# Side-chain replacements in a minibinder against a DUF4142 protein

The target is a DUF4142 domain-containing protein from Sphingomonadales.

Target sequence: MTSRRYALPFFAAASLALAGCAKDDGAFPSLAIRDAERVSGVFQPVEAETFIPAPQGPETLGRIDRLRADAESAHARFLTAAGKARTSTSAARSAGIGDEQWSVAQVALGDLTGIRSETMISLAELDLLYVNAQTDGQELAQIESARADVEKLVGEEDRLLDSLNAQLAN

Starting binder sequence: SDEDERKFRKRAAKFQELIAEVIEKIEKKIDDGDDDSEQLRQLIRLLIKLIKELKPDISAHELKVALQ

Backbone model:
């Protein structure tokens, strides 16, 4: 559907509202977001023994499994490459600053960033699946479990990259 | 190398594809009058996350300008 010329103001307004809310996570946004989720998740659809969300179909379950497996595969490759990057970073620091050793370490950190992006693609696709299931009144537990697992992997990768970049910078 | 550049382009294309899909879903929510839902807020957060994957240096100010 072709958006009218005024559709751009709607995107801008929505973006401004999100940016404001996201900035104040510690003050308000978790309670406001949680209130909406609590109404749907705490009392009525879940705790009412007569109401069960629609189960995920086999196609979606298969996609969740593939996304989790893809993220785990990328994470395993990340950990292997991180071991090599730690060796390269140590060599660059121990030999003093030299162009070749620092270049090798920088290439290794670039490779890690690429693999981390692969893990992040899986997380983003799981985020999309979560919103779609929420909209369609479908069961969320399996998507949420996979999402949490992959988010943990991304967090570990981010911490390792931060550590290695800090070592190389000094 | 040619392989490293191909992998980078593939990942960037995937993020661009995801961004386009998220924008389409946001537009649909707004067109349907569902412009203050939790699902819309989650889609906007996801959009910001995806944009930062393509431009990791982007500041909060630059992000606000790009999303106007």
């Amino acid at each position: 559907m072709t958006s009218r010329r005024y559709a751009l103001p709607f995107f801008a307004a929505a973006s401004l509202a999100l940016a404001g809310c996201a900035k104040d996570d510690g003050a308000f946004p978790s309670l406001a977001i949680r209130d909406a989720e609590r109404v749907s998740g705490v009392f009525q659809p879940v705790e009412a023994e007569t109401f069960i969300p629609a189960p995920q179909g086999p196609e979606t379950l298969g996609r969740i499994d593939r996304l989790r497996a893809d993220a785990e595969s990328a994470h395993a490759r990340f950990l292997t490459a991180a071991g090599k990057a730690r060796t390269s970073t140590s060599a660059a620091r121990s030999a003093g600053i030299g162009d070749e050793q620092w270049s090798v370490a920088q290439v290794a950190l670039g490779d890690l960033t690429g693999i981390r992006s692969e893990t992040m693609i899986s997380l983003a696709e799981l985020d999309l699946l979560y919103v779609n299931a929420q909209t369609d009144g479908q069961e969320l537990a399996q998507i949420e479990s996979a999402r949490a697992d992959v988010e943990k992997l991304v967090g570990e990768e981010d911490r390792l990259l931060d550590s290695l970049n800090a070592q190389l910078a000094n | 190398s040619d392989e490293d550049e191909r992998k980078f382009r593939k990942r960037a294309a995937k993020f661009q594809e995801l961004i386009a899909e998220v924008i389409e879903k946001i537009e649909k929510k707004i067109d349907d009058g569902d412009d203050d839902s939790e699902q819309l807020r989650q889609l906007i957060r996801l959009l910001i996350k995806l944009i930062k994957e393509l431009k990791p240096d982007i500041s909060a100010h630059e992000l606000k300008v790009a999303l106007q």

All structures and binding effects described here come from computational models of the complex, and none is measured.

## 1. Ile26Leu and Glu53Asp

Combining Ile26Leu in binder helix 1 with Glu53Asp in helix 2 decreases predicted affinity. Neither residue at position 26 steadily touches the target. The shorter Asp53 keeps the salt bridge to target Arg116 but loses contact with Met120 as the binder shifts. The two effects cannot be separated, and the starting design remains the parent sequence.

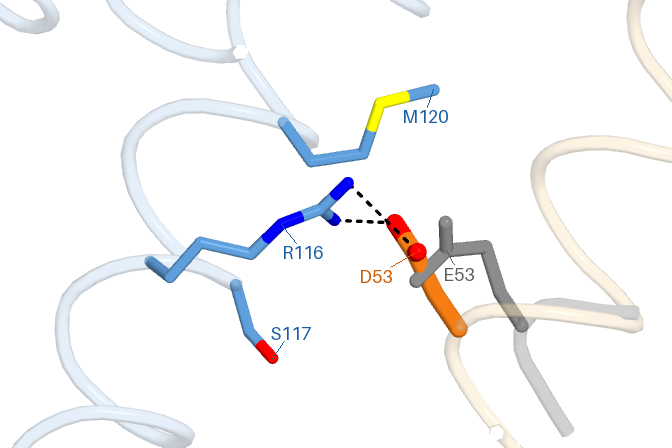
Glu53Asp, with the old side chain gray, the new one orange and target Arg116, Ser117 and Met120 blue. Only one of the repeated predictions is pictured each time, with dashes for its possible hydrogen bonds; the description keeps to bonds found in a majority of the models.

## 2. Gln39Glu and Gln42Leu

With Gln39Glu and Gln42Leu, both in helix 2, predicted affinity is essentially unchanged. Glu39 still lies against target Val131 and Gln134, and Leu42 touches Tyr130 as well as Val131. Binder Leu18 and Glu21 lose their contacts with target Glu125 and Leu128, perhaps offsetting the added hydrophobic packing. Neither replacement is kept.

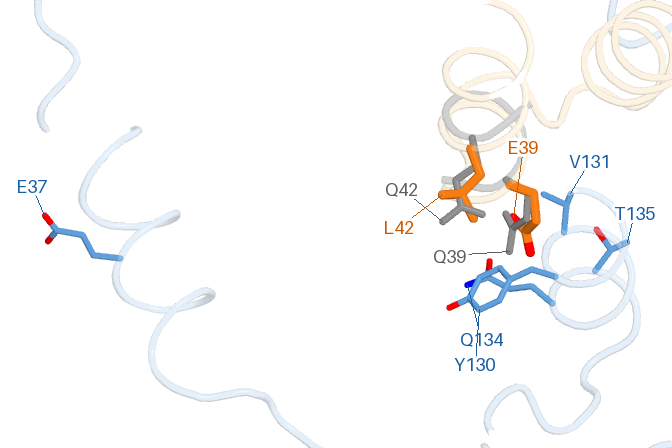
Gln39Glu and Gln42Leu near target Tyr130, Val131 and Gln134.

## 3. Gln39Glu

Alone, Gln39Glu has a neutral predicted effect. The glutamate stays against target Gln134 but leaves Val131, while binder Lys25 settles against target Asn132. The position appears to tolerate a charge, and the parent sequence stands.

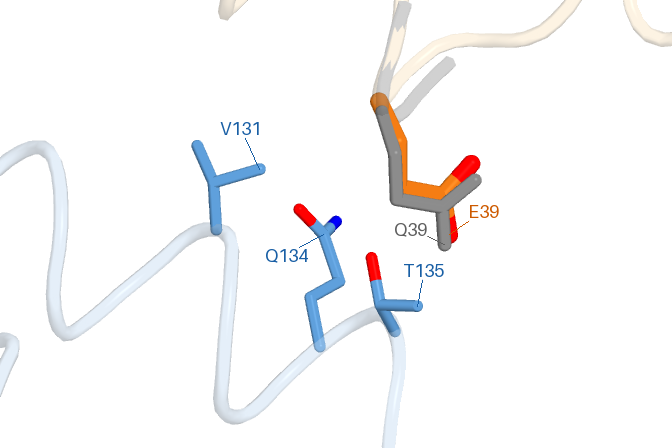
Gln39Glu beside target Val131, Gln134 and Thr135.

## 4. Glu53Val

The predicted effect of Glu53Val is strongly negative. Valine preserves the packing against target Met120 but cannot form the salt bridge to Arg116. A new hydrogen bond from binder Arg11 to target Ser117 apparently does not compensate for the missing carboxylate, and the candidate is discarded.

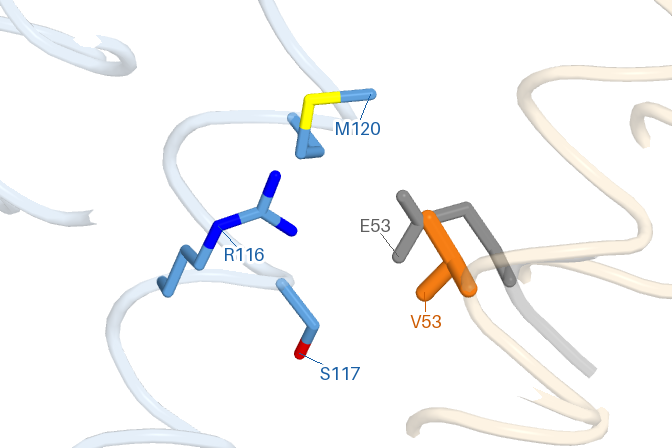
Glu53Val facing target Arg116, Ser117 and Met120.

## 5. Phe15Leu

Phe15Leu, in helix 1, leaves predicted affinity about level. Phenylalanine covers target Ser117, Met120 and Ile121, whereas the smaller leucine reaches only Ile121. The binder repositions, and its Lys25, Leu50 and Glu53 gain contacts with target Asn132, Ala124 and Ser117, respectively, which may balance the loss. Phe15 is retained.

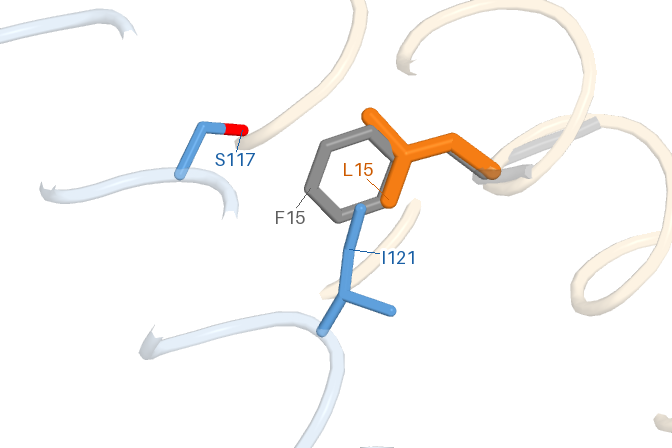
Phe15Leu near target Ser117 and Ile121, with the old binder superimposed on the new pose.

## 6. Gln42Glu

For Gln42Glu, the predicted effect is negligible. The side chain exchanges packing on target Val131 for a salt bridge to Arg147. The two interactions seem to be of similar value, and the parent sequence is unchanged.

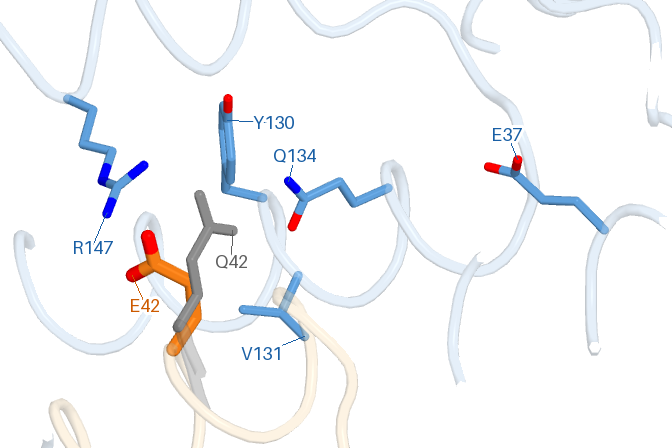
Gln42Glu with target Tyr130, Val131, Gln134 and Arg147.

## 7. Asp35Val and Leu43Tyr

Predicted affinity increases when Asp35Val, in the loop between the helices, accompanies Leu43Tyr in helix 2. Position 35 makes no lasting target contact in either form. Where Leu43 touches only target Val131, tyrosine packs against Leu128 and Val131 and hydrogen-bonds to Asn132 and Thr135. A ring tipped with a hydroxyl suits this hydrophobic patch and its polar rim.

As the binder moves, its Lys14 gains packing on target Glu125, while its Phe15, Lys25 and Lys29 lose contacts with target Ser117, Leu128 and Thr135, respectively. Tyrosine is the likelier source of the gain, although its effect is not isolated. This candidate becomes the parent sequence.

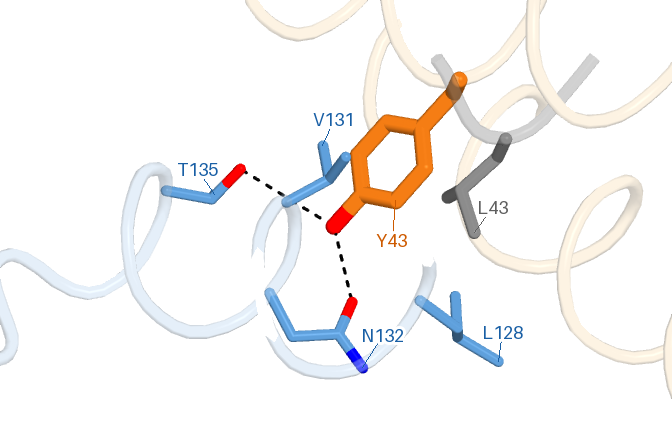
Leu43Tyr among target Leu128, Val131, Asn132 and Thr135.

## 8. Lys14Tyr

Lys14Tyr, in helix 1, sharply decreases predicted affinity. Both side chains rest on target Ile121 and Glu125, but the salt bridge to Glu125 becomes a hydrogen bond from an uncharged donor. The positive charge probably matters on this acidic stretch, and Lys14 stays.

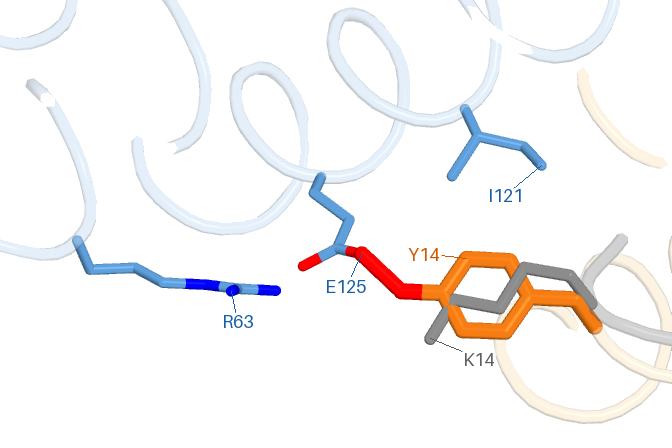
Lys14Tyr beside target Arg63, Ile121 and Glu125.

## 9. Glu53Asp

On the current parent sequence, Glu53Asp has a positive predicted effect. Unlike in candidate 1, aspartate keeps both the Arg116 salt bridge and the Met120 packing on the target. Binder Phe15 regains target Ser117, binder Asp57 hydrogen-bonds to that serine, and binder Ala60 meets target Thr113. The shorter acid may seat the helix better, though the benefit seems to depend on the surrounding sequence. Asp53 is carried forward.

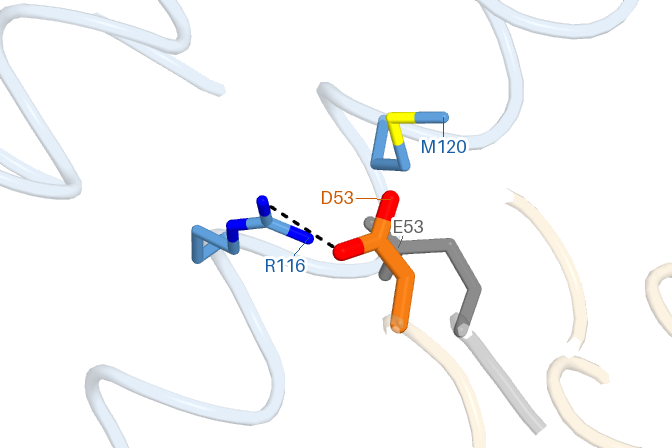
Glu53Asp against target Arg116 and Met120.

## 10. Asp57Glu

Lengthening an acid in helix 2 with Asp57Glu barely alters predicted affinity. The hydrogen bond to target Ser117 persists, although packing against that residue is lost. Either carboxylate appears adequate, and Asp57 remains.

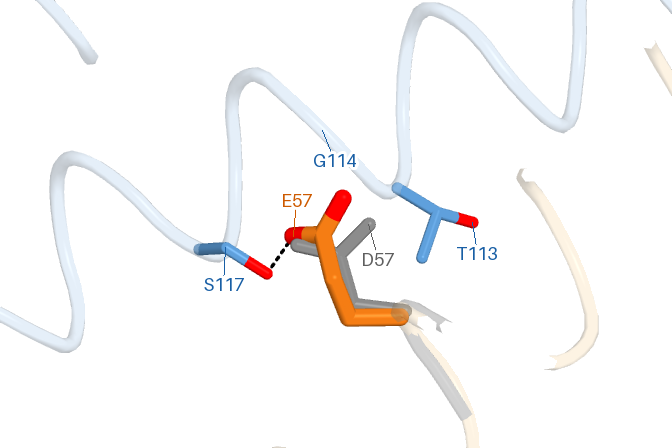
Asp57Glu near target Thr113, Gly114 and Ser117, with the old binder overlaid on the new pose.

## 11. Glu21Lys

The charge reversal Glu21Lys, in helix 1, is predicted to be neutral. Lysine lies against target Leu128 as glutamate does, presumably through its aliphatic stem. It also approaches the like charge of target Arg63, and binder Lys14 stops packing on target Glu125, with no evident net cost. The replacement is not adopted.

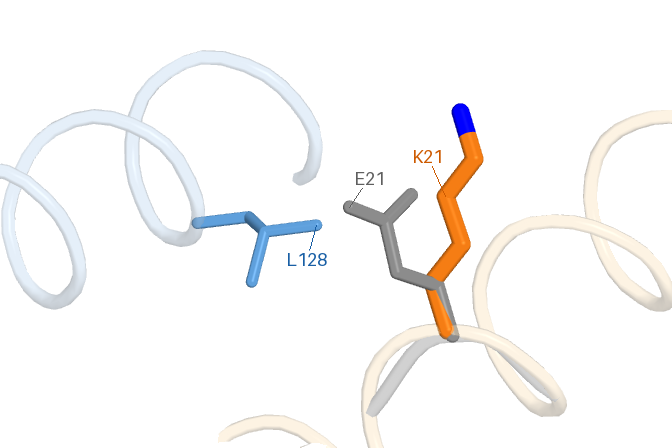
Glu21Lys at target Leu128, with the old binder superimposed on the new pose.

## 12. Leu67Arg

Predicted affinity holds steady with Leu67Arg, at the end of helix 2. Leucine contacts target Trp102, Ser103, Gln106 and Val107. Arginine keeps only Ser103 but adds a salt bridge to Glu100, plausibly an even trade. Elsewhere, binder Val22 gains target Leu128, binder Ala60 moves from target Thr113 to Gly110, and binder Lys64 leaves that glycine. The parent sequence keeps Leu67.

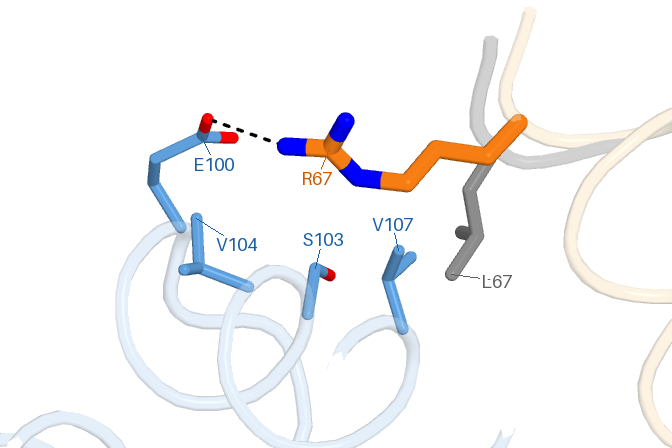
Leu67Arg near target Glu100, Ser103 and Val107, with the old binder overlaid on the new pose.

## 13. Tyr43Asp and Leu46Arg

Together, Tyr43Asp and Leu46Arg in helix 2 have a strongly negative predicted effect. The binder can no longer be placed reliably, so the new contacts are unknown. In the parent sequence, Tyr43 covers target Leu128 and Val131, and Leu46 covers Ala124, Asp127 and Leu128. Charges are probably ill suited to this largely hydrophobic surface, but neither replacement can be singled out. Both are dropped.

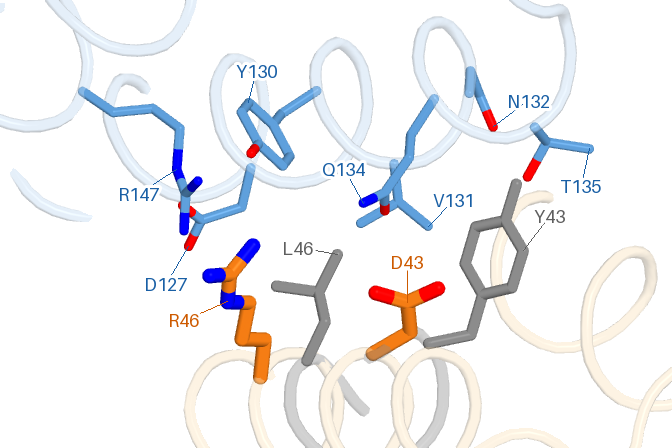
Tyr43Asp and Leu46Arg laid onto the parent's pose, near target Asp127, Val131, Asn132 and Thr135.

## 14. Arg11Tyr

A large decrease in predicted affinity follows Arg11Tyr in helix 1. Arginine hydrogen-bonds to the backbone of target Gly114 and lies along Gly114, Glu118 and Ile121, whereas tyrosine only packs against Ser117 and Ile121. Binder Phe15 and Asp57 lose target Ser117, and binder Asp53 loses its salt bridge to target Arg116. The ring seems to displace a whole network of contacts, and Arg11 is retained.

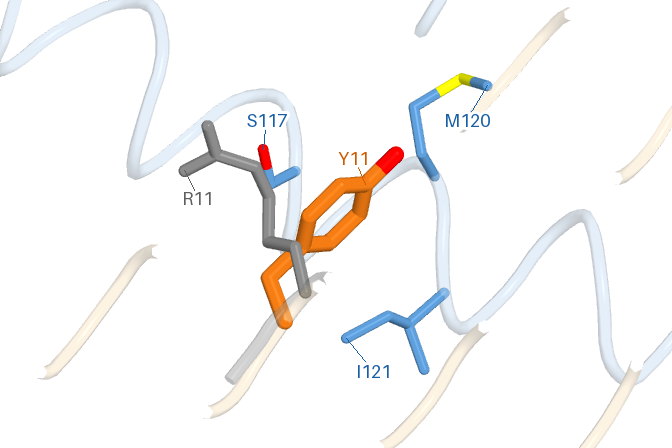
Arg11Tyr by target Ser117, Met120 and Ile121, with the old binder superimposed on the new pose.

## 15. Phe15Leu

Applied to the current parent sequence, Phe15Leu greatly decreases predicted affinity. Leucine keeps target Ile121 but loses Ser117. No compensating contacts appear, which may explain the difference from candidate 5, although the lost contact hardly accounts for so large a drop. Phe15 stays.

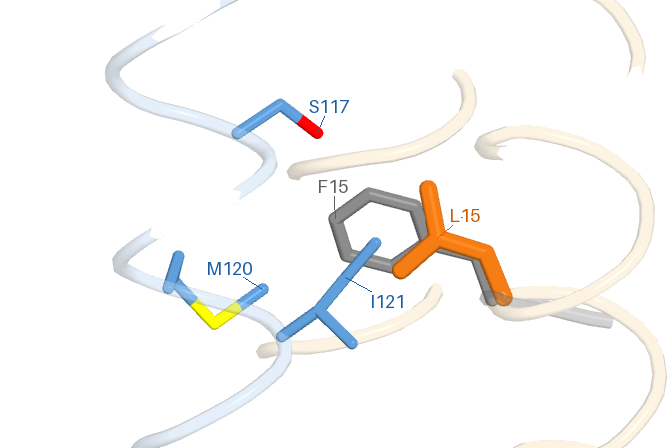
Phe15Leu opposite target Ser117, Met120 and Ile121.

## 16. Glu21Gln and Tyr43Val

The predicted effect of Glu21Gln with Tyr43Val is markedly negative. Gln21 maintains contact with target Leu128, but Val43 only grazes Val131 and lacks the hydrogen bonds to Asn132 and Thr135. Binder Lys25 picks up target Asn132, while binder Gln42, Asp57 and Leu67 lose contacts with target Val131, Ser117 and Trp102, respectively. Because position 21 tolerates lysine, removal of the tyrosine is the more probable cause. The candidate is set aside.

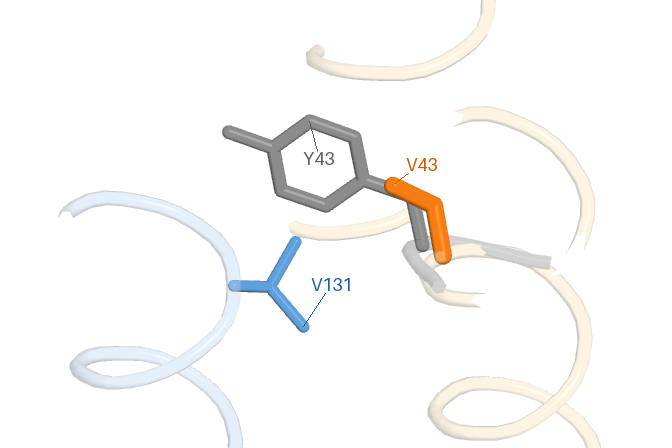
Tyr43Val near target Val131, with the old binder overlaid on the new pose.

## 17. Gln42Lys

Gln42Lys produces no appreciable change in predicted affinity. Lysine preserves the packing on target Val131 and adds a hydrogen bond to Gln134, which may be worth little if it competes with water. The parent sequence stands.

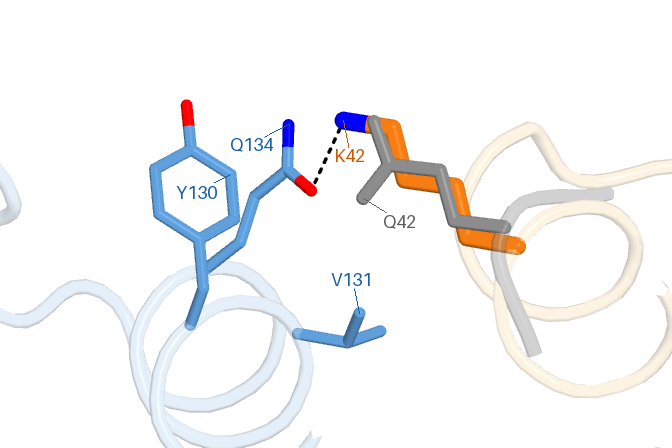
Gln42Lys alongside target Tyr130, Val131 and Gln134.

## 18. Pro56Arg

Predicted affinity increases with Pro56Arg in helix 2. Proline makes only marginal contact with target Thr113. Arginine forms a salt bridge to target Asp158 and packs against Arg116 despite their like charges, while binder Val22 gains target Leu128. The new ion pair probably outweighs the repulsion, and removing a proline may also regularize the helix. Arg56 joins the parent sequence.

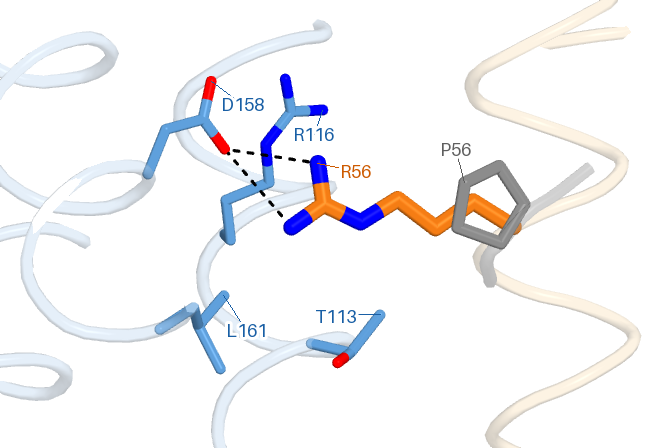
Pro56Arg among target Thr113, Arg116, Asp158 and Leu161.

## 19. Ala60Lys

Ala60Lys, in helix 2, has little predicted effect. Lysine keeps the contact with target Thr113 and hydrogen-bonds to Asn165, and binder Leu63 meets target Gln106. Binder Arg56 no longer packs against target Arg116, possibly cancelling these gains. Ala60 is retained.

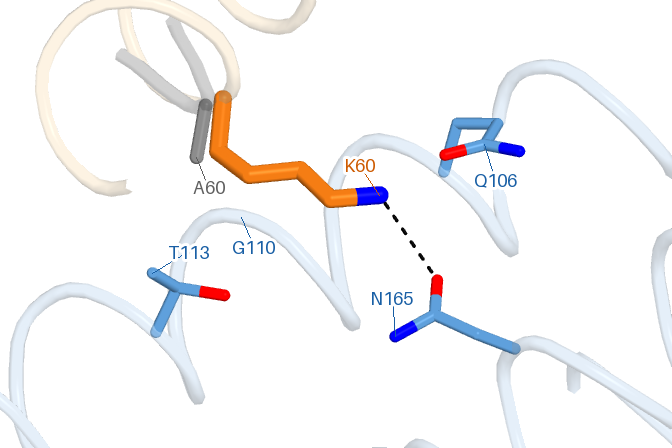
Ala60Lys near target Gln106, Gly110, Thr113 and Asn165.

## Final design and target preferences

The best design is candidate 18, which carries Asp35Val, Leu43Tyr, Glu53Asp and Pro56Arg. Its interface is modelled with confidence, and its predicted affinity is far above that of the starting design.

Final binder sequence: SDEDERKFRKRAAKFQELIAEVIEKIEKKIDDGDVDSEQLRQYIRLLIKLIKDLKRDISAHELKVALQ

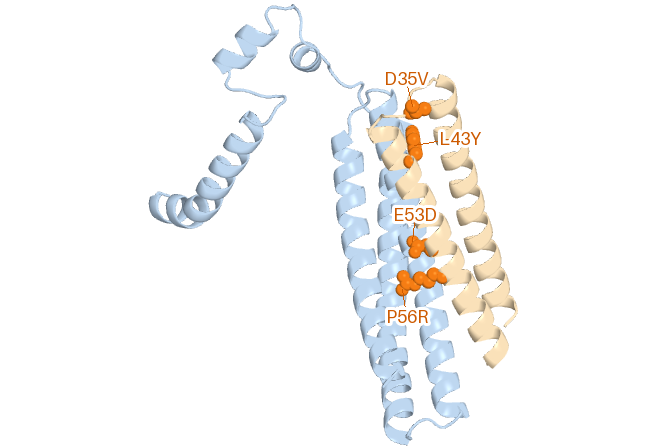
The final complex, with the target pale blue, the binder pale orange and side chains that differ from the start as orange spheres.

In binder helix 1, the predictions favor Arg11 against target Gly114 and Glu118, a positive charge at position 14 for target Glu125, and the ring of Phe15 over target Ser117 and Ile121.

In helix 2, they favor Tyr43, which spans the target's hydrophobic Leu128 and Val131 and polar Asn132 and Thr135, with binder Leu46 packed alongside. Position 53 needs an acid for target Arg116, preferably aspartate in the final background, and arginine at position 56 reaches target Asp158. Binder positions 21, 39, 42, 57, 60 and 67 tolerate the individual replacements tried, and new polar contacts there bring no clear predicted gain.

The predictions argue against tyrosine at binder positions 11 or 14, removal of the acid at 53, and the combinations that shrink residue 43 or put charges at both 43 and 46. Leucine at 15 is also best avoided: it is tolerated in the starting design but strongly unfavorable once the interface has shifted.